Fitting an antibody to a Gracilibacteria DUF721 protein

A lone tryptophan marks this site on the DUF721 domain-containing protein from unclassified Candidatus Gracilibacteria. It sits on a helical stretch that mixes lysines with hydrophobic side chains, beside a patch of beta strand.

Target: MRICYFILKSMKLHLSEQKKILFIKTSVWNSIKNIFQVKKDLDISKYLISIKILENKVIIRTNKPIFNSEAILLEDEIKGEINQKLKKAEIDFEFELIYK

Starting antibody Fv: VH: QVQLPESGPRLVKPSETLSLTCSVSGESITSSDYLWTWIRQHPGKGLEWIGNIDYSGSANYSPSLKTRLTISIDTSKNQFYLRLNSATAADTAVYYCARLPDPLSPGFDFGNNFDVWGQGTTVTVSS VL: DIVMTQSPLSLPVTPGEPASISCRSSQSLADEFGLQFLDWYLQKPGQSPQLLIYLADNRLSGVPDRFSGSGSGTYFTLKISRVEAEDVGVYYCMQNLQSPYTFGQGTKVEIK

A model of the two together, with the target as the first chain:
């Protein structure tokens, strides 16, 4: 039954990876919302279209081009908050934020 | 836009099979990031989850109904189905189909308005 | 099955005032990362339900900012900072941590 063992182990890693990806996406978006609220007094919840993770890239699409330029100016603070959440969850994930 | 009209007989006799169709329009049912869901609401009562199915045909059922319940999907017709055998008066309800997001799918989005519901269809089981 | 219990079941409100609805689960809705698998739905009179809040505190696009969700583990709250006439209807919490997904009994919000 070694094939069944490897299949079961792979299934557990796949589900755990899915939950980790969901946590990373949640951490990214909540950090961006919080930084904009604190620094700009702005609720940006309506601007988000999607967050996708491709390898080490976190791709954030919005319906407001001006948001993208503002987020780049705040990137150090945004990444700082994201990294604190990931460290608390013991997640090693090096990433680049890409706004589109 | 995406719409999910329910269709099927509105009156079912006791012991017969309750059969409903949810027709998906405005997108392909193979858009793999969703759970295709049946929910019902008894007269004057709250919402009850019946079950769901993904595009591959993997289904989950409410334990209270599972012995009588089949949910199926036909991707070529862009439809999914509810079949509830041995109907009783207790099955009288408004039946909704819904496209609900799967948070664990790779395509899960936070910013989009992503649940879609049918208008609901009343099914009466009358003896 | 995870039992979801809402309080209150009926909530008459005055327009412009805050409202708060609680939801309690029979077991924790958290996963290993602390994500809370709790959604809030609104069913307006004569309409199908609609999602408002997902993963306990994430407001869906298009939902007014007067709605907010909070909570963790077994206790969750939906707050409306200033109730408007369009907010009337029945509010449901639902857990989607594990099958079968289960709803609370509903909280009917109406203008007094």
């Amino acid at each position: 039954m070694r094939i069944c063992y490897f299949i079961l182990k792979s299934m557990k890693l796949h589900l755990s990876e899915q939950k980790k990806i969901l946590f990373i996406k949640t951490s990214v978006w909540n950090s961006i919302k919080n930084i904009f609220q604190v620094k700009k007094d702005l609720d940006i919840s309506k601007y988000l279209i999607s967050i996708k993770i491709l390898e080490n890239k976190v791709i954030i699409r919005t319906n407001k081009p001006i948001f993208n330029s503002e987020a780049i100016l705040l990137e150090d603070e945004i990444k700082g908050e994201i990294n604190q959440k990931l460290k608390k969850a013991e997640i090693d994930f090096e990433f680049e934020l890409i706004y589109k | 836009q995406v719409q999910l009209p329910e269709s099927g007989p509105r009156l079912v006799k006791p012991s017969e099979t309750l059969s409903l169709t949810c027709s998906v329009s405005g997108e392909s049912i193979t858009s793999s990031d969703y759970l295709w869901t049946w929910i019902r609401q008894h007269p004057g009562k709250g919402l009850e989850w019946i079950g769901n199915i993904d595009y591959s045909g993997s289904a989950n059922y409410s334990p209270s109904l599972k012995t009588r319940l089949t949910i199926s999907i036909d991707t070529s017709k862009n439809q999914f189905y509810l079949r509830l055998n041995s109907a009783t008066a207790a099955d009288t309800a408004v039946y909704y189909c819904a496209r609900l997001p799967d948070p664990l799918s790779p395509g899960f989005d936070f910013g989009n308005n992503f649940d879609v519901w049918g208008q609901g269809t009343t099914v009466t089981v009358s003896s | 099955d995870i039992v979801m219990t809402q309080s209150p079941l009926s909530l008459p409100v005055t327009p412009g005032e805050p409202a708060s609805i609680s939801c309690r689960s029979s077991q924790s809705l958290a996963d290993e990362f602390g994500l809370q698998f709790l959604d809030w739905y609104l069913q307006k009179p004569g309409q199908s339900p609609q999602l408002l809040i997902y993963l306990a505190d994430n407001r869906l696009s298009g939902v007014p900012d007067r709605f907010s969700g909070s909570g963790s583990g077994t206790y969750f709250t939906l707050k409306i900072s200033r109730v408007e006439a369009e907010d009337v209807g029945v509010y449901y919490c639902m857990q989607n941590l594990q099958s079968p997904y289960t709803f609370g009994q509903g909280t009917k919000v109406e203008i007094k």

Every structure here is computed, and each reported effect reflects a prediction about the interface, not a measurement. HC and LC mark the antibody's heavy and light chains, and residues without a prefix belong to the target. Numbering is sequential along each chain.

Initially, CDR-H3 reaches from Gln18 to Trp29 and across to Ser50, while CDR-L1 covers Lys19, Leu22 and Phe23. Each step modifies the running best.

1. Arginine in place of HC Pro103, with asparagine in place of LC Gln36, is predicted to stabilize the complex. The CDR-H3 proline only grazes Leu22, whereas arginine rests against it, presumably using its long aliphatic stem. LC position 36, in CDR-L1, has no lasting contact either way. Both substitutions carry forward.

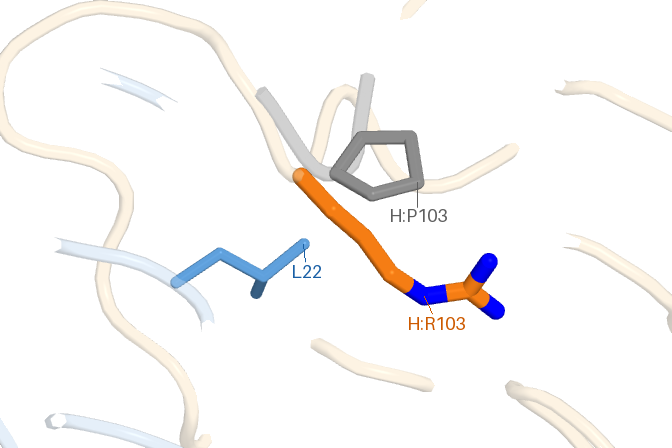
Arginine in place of HC Pro103 beside Leu22, with the old side chain gray, the new one orange and target residues blue. Dashes in these pictures mark polar contacts in a single prediction; the text goes by what most predictions agree on, which may be fewer bonds.

2. Asparagine in place of HC Leu104 and methionine in place of HC Asp109: a large predicted advantage to the running best. Asparagine keeps the backbone hydrogen bond to Gln18 but loses leucine's packing against Gln18, Lys19 and Leu22. Methionine still touches Ser50, but gives up the hydrogen bonds to Ser50 and Ile51 and the contact with Lys52. The swaps seem to put polar chemistry on a greasy patch and greasy chemistry on a polar one.

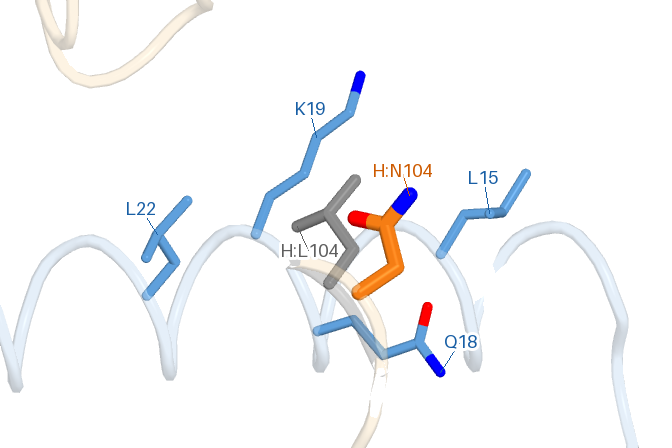
Asparagine in place of HC Leu104, with Leu15, Gln18, Lys19 and Leu22.

3. With tryptophan in place of LC Phe33 and aspartate in place of LC Arg59, predicted binding is worse. Tryptophan keeps the contacts with Lys19, Lys20, Phe23 and Ile91 and adds Ala89. In CDR-L2, aspartate meets Lys46, where arginine brushed Lys33. CDR-H3 gains a salt bridge to Lys52 and contacts with Ile49, though HC Leu104 leaves Leu22. These mostly added contacts do not explain the drop.

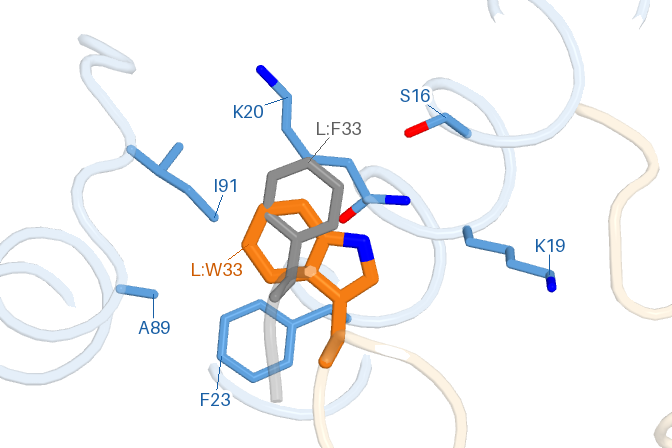
Tryptophan in place of LC Phe33, with Lys19, Lys20, Phe23, Ala89 and Ile91.

4. The variant with aspartate in place of HC Phe110 and threonine in place of LC Asn58 is modelled as a weaker binder. The phenylalanine lies across Leu22, Lys25, Thr26 and Trp29, and its backbone hydrogen-bonds to that of Ile51. Aspartate forms a salt bridge with Lys25 and touches Ile51, but loses the rest. Threonine preserves a hydrogen bond to Asn30, so the missing ring is the likelier cause.

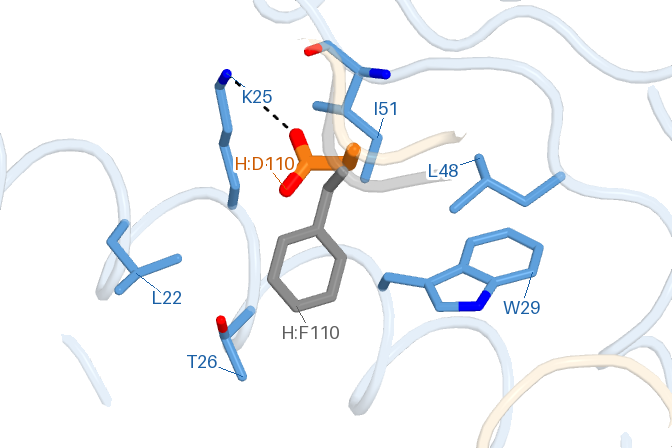
Aspartate in place of HC Phe110, with Leu22, Lys25, Thr26, Trp29 and Ile51.

5. Here's what methionine in place of HC Leu104 and aspartate in place of LC Leu55 do: they sharply lower predicted affinity. Methionine covers the same three residues as leucine, although the backbone bond to Gln18 goes. In CDR-L2, aspartate loses leucine's contact with Leu22. A carboxylate is a poor partner for that hydrocarbon, but either substitution could contribute.

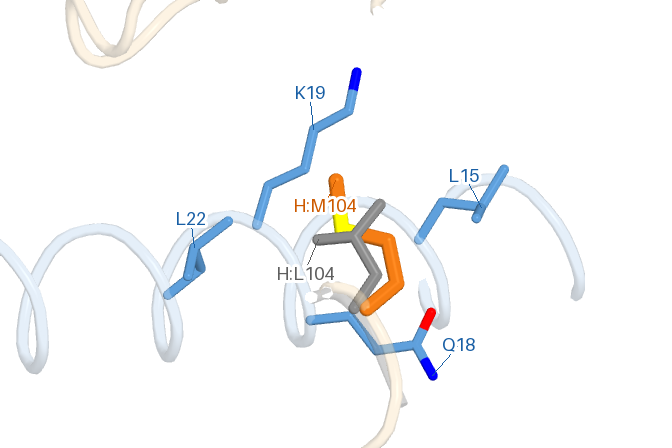
Methionine in place of HC Leu104, with Leu15, Gln18, Lys19 and Leu22.

6. Isoleucine in place of LC Phe33, with aspartate in place of LC Arg59, greatly destabilizes the modelled complex. Isoleucine falls short of Ile91, the aspartate only skims Trp29 and Lys33, and both HC Leu104 and LC Phe37 lose Leu22. Step 3 has the same aspartate and a smaller drop, suggesting that LC position 33 prefers a broad aromatic ring to a short, branched chain.

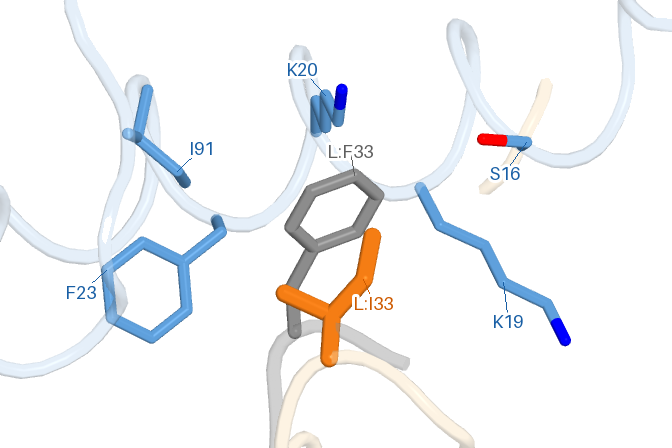
Isoleucine in place of LC Phe33, with Lys19, Lys20, Phe23 and Ile91.

7. Leucine in place of both HC Pro106 and HC Gly111: the predicted advantage goes to the running best. Proline's faint contacts with His14 and Gln18 disappear. At 111, leucine settles against Ile49, which glycine only grazed, but neighbouring HC Phe110 loses Thr26. Proline and glycine both shape backbones, so replacing them may shift CDR-H3.

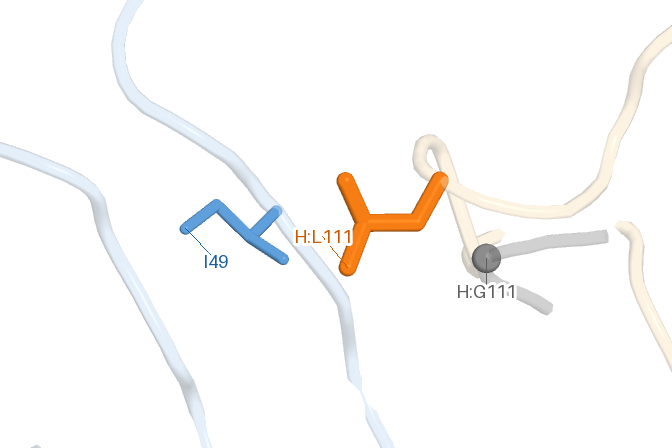
Leucine in place of HC Gly111 near Ile49, with the old binder overlaid on the new pose.

8. With tyrosine in place of LC Asp31 and glutamate in place of LC Arg59, predicted binding is much worse. Beforehand, the aspartate rests against Lys19 and the arginine just reaches Lys33. The variant has no reliable pose, so its contacts cannot tell us why.

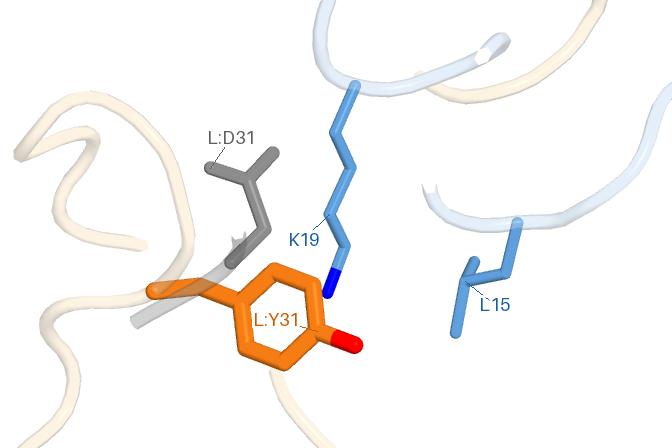
Tyrosine in place of LC Asp31, with Leu15 and Lys19.

9. Aspartate in place of HC Phe108 and threonine in place of HC Gly111 give what looks, computationally, like a weaker binder. Position 108 loses its backbone hydrogen bond to Lys25, and threonine keeps none of glycine's light contacts with Trp29 and the Ile49 to Ile51 strand. Since the lost bond uses the backbone, an altered loop shape is a plausible cause.

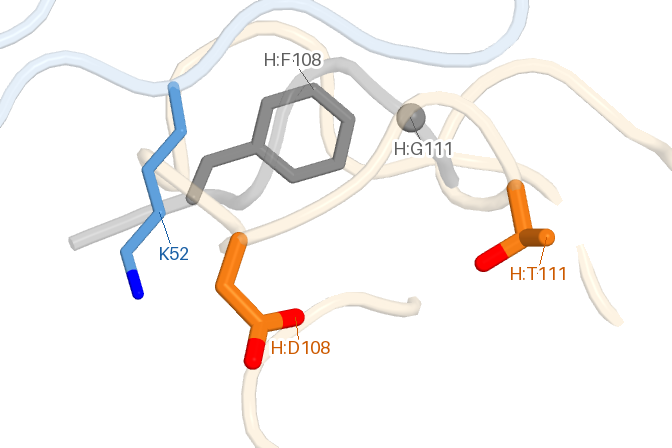
Aspartate in place of HC Phe108 and threonine in place of HC Gly111, with Lys52 and the old binder overlaid on the new pose.

10. Tyrosine in place of HC Arg103, with asparagine in place of HC Gly111, keeps predicted affinity about the same. Tyrosine lies against Leu22 as arginine does, suggesting that nonpolar surface matters more here than charge. Asparagine makes no persistent contact, while HC Phe110 picks up Ile51. The running best stays.

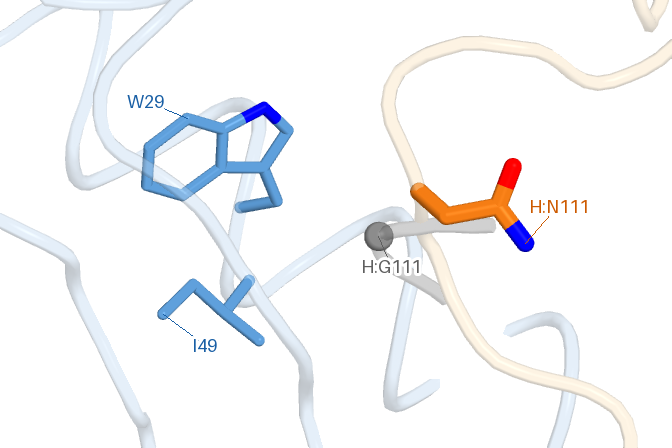
Asparagine in place of HC Gly111, with Trp29 and Ile49.

11. Glutamate in place of HC Phe108, with leucine in place of HC Phe110, is predicted to destabilize the complex. Glutamate retains the backbone bond to Lys25. Leucine touches Lys25 and Thr26, but loses Leu22, Trp29 and the backbone bond to Ile51. Read alongside step 4, this suggests that position 110 needs the ring's reach as well as its hydrophobicity.

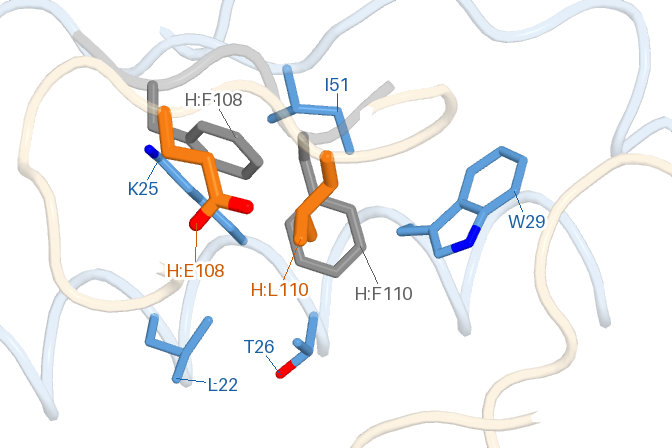
Leucine in place of HC Phe110 and glutamate in place of HC Phe108, with Leu22, Lys25, Thr26, Trp29 and Ile51.

12. Tyrosine in place of HC Phe108 and glutamate in place of HC Phe114: predicted advantage to the variant. Tyrosine keeps both an aromatic ring and the backbone bond to Lys25, and position 114 has no stable contact before or after. HC Asp109 trades packing on Ser50 for a salt bridge with Lys52, so the benefit may be indirect. Both substitutions are kept.

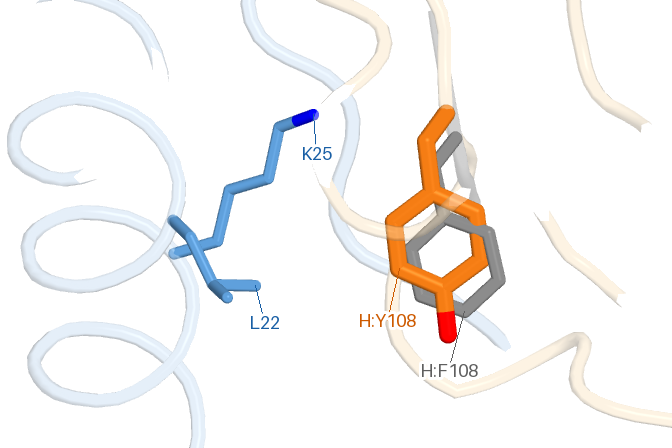
Tyrosine in place of HC Phe108, with Leu22 and Lys25.

13. With glutamate in place of both HC Asp109 and LC Leu60, predicted binding is better. At 109, the salt bridge moves from Lys52 to Arg61, a hydrogen bond to Ser50 forms, and packing on Lys52 remains. The extra methylene probably supplies the reach. HC Tyr108 takes over a Leu22 contact from HC Phe110. LC position 60 stays clear of the target, though an indirect effect is possible. This becomes the running best.

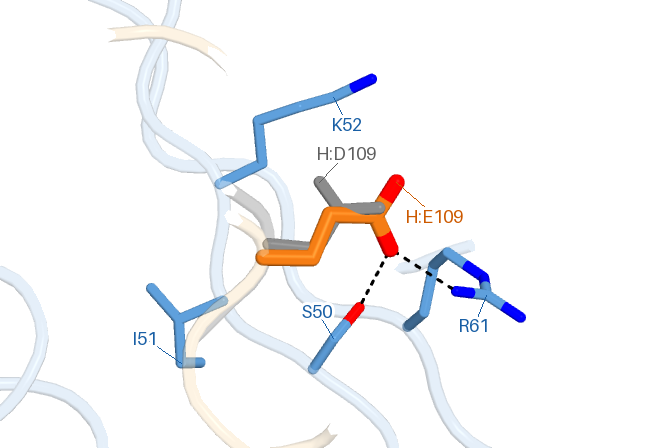
Glutamate in place of HC Asp109, with Ser50, Ile51, Lys52 and Arg61.

14. The variant with tryptophan in place of HC Gly107 and alanine in place of HC Gly111 is modelled as a far weaker binder. Tryptophan finds no lasting partner where glycine brushed Lys52. Alanine gains packing and a backbone bond with Ile49, but HC Glu109 loses Ser50 and Arg61, and HC Phe110 loses its bond to Ile51. The loop seems to shift along the strand. Since step 10 tolerates asparagine at 111, the bulky tryptophan is the likelier suspect.

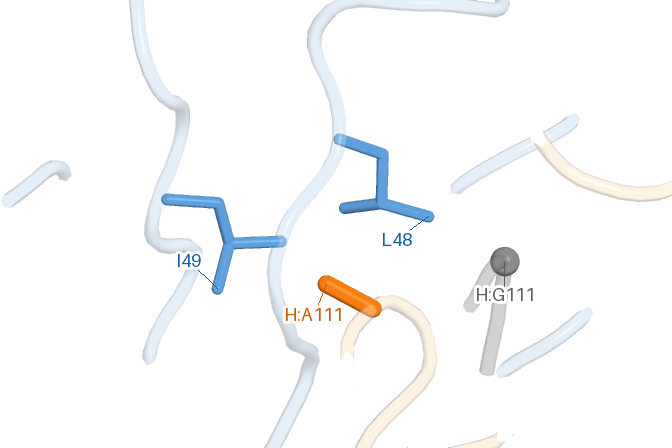
Alanine in place of HC Gly111, with Leu48, Ile49 and the old binder overlaid on the new pose.

15. Glutamine in place of LC Asp31, with valine in place of LC Phe37, leaves predicted affinity essentially unchanged. Glutamine still rests against Lys19, and LC Glu32 joins it. Valine loses phenylalanine's contact with Leu22, perhaps affordable because other residues surround that leucine. Neither substitution is kept.

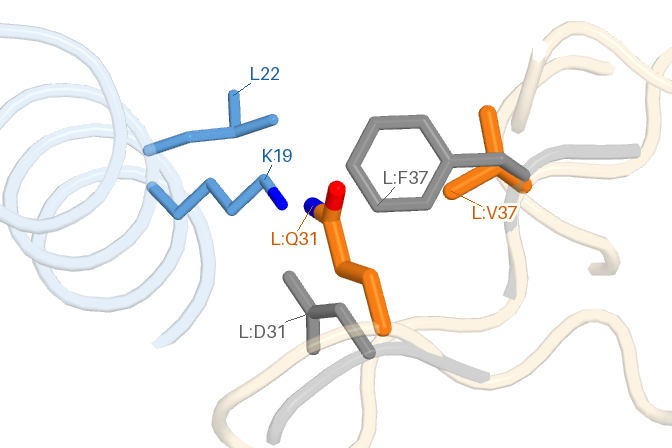
Glutamine in place of LC Asp31 and valine in place of LC Phe37, with Lys19 and Leu22.

The overall best is the step 13 design, carrying HC Arg103, Tyr108, Glu109 and Glu114 with LC Asn36 and Glu60. Its interface is confidently modelled, and its predicted binding is far better than the starting antibody's.

Final design: VH: QVQLPESGPRLVKPSETLSLTCSVSGESITSSDYLWTWIRQHPGKGLEWIGNIDYSGSANYSPSLKTRLTISIDTSKNQFYLRLNSATAADTAVYYCARLPDRLSPGYEFGNNEDVWGQGTTVTVSS VL: DIVMTQSPLSLPVTPGEPASISCRSSQSLADEFGLNFLDWYLQKPGQSPQLLIYLADNRESGVPDRFSGSGSGTYFTLKISRVEAEDVGVYYCMQNLQSPYTFGQGTKVEIK

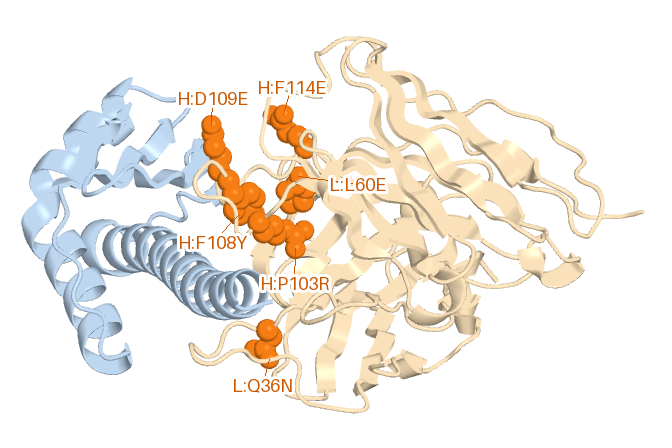
The final complex, with the target pale blue, the binder pale orange and side chains that differ from the start as orange spheres.

So what does this target want? Bearing in mind that substitutions came in pairs, the predictions favor nonpolar cover along the helix: leucines at HC 104 and LC 55 around Leu22, and phenylalanine at LC 33 against Phe23 and Ile91. They favor phenylalanine at HC 110 against Trp29, an aromatic at HC 108 with its backbone bonded to Lys25, and glutamate at HC 109 reaching Ser50 and Arg61. HC 103 and LC 37 look more forgiving.

The predictions argue against shrinking the rings at HC 110 and LC 33, putting polar groups in place of those leucines, or crowding HC Gly107. Despite the target's many lysines, adding acids is no general recipe: every variant with one at HC 108, HC 110, LC 55 or LC 59 is predicted to bind more weakly.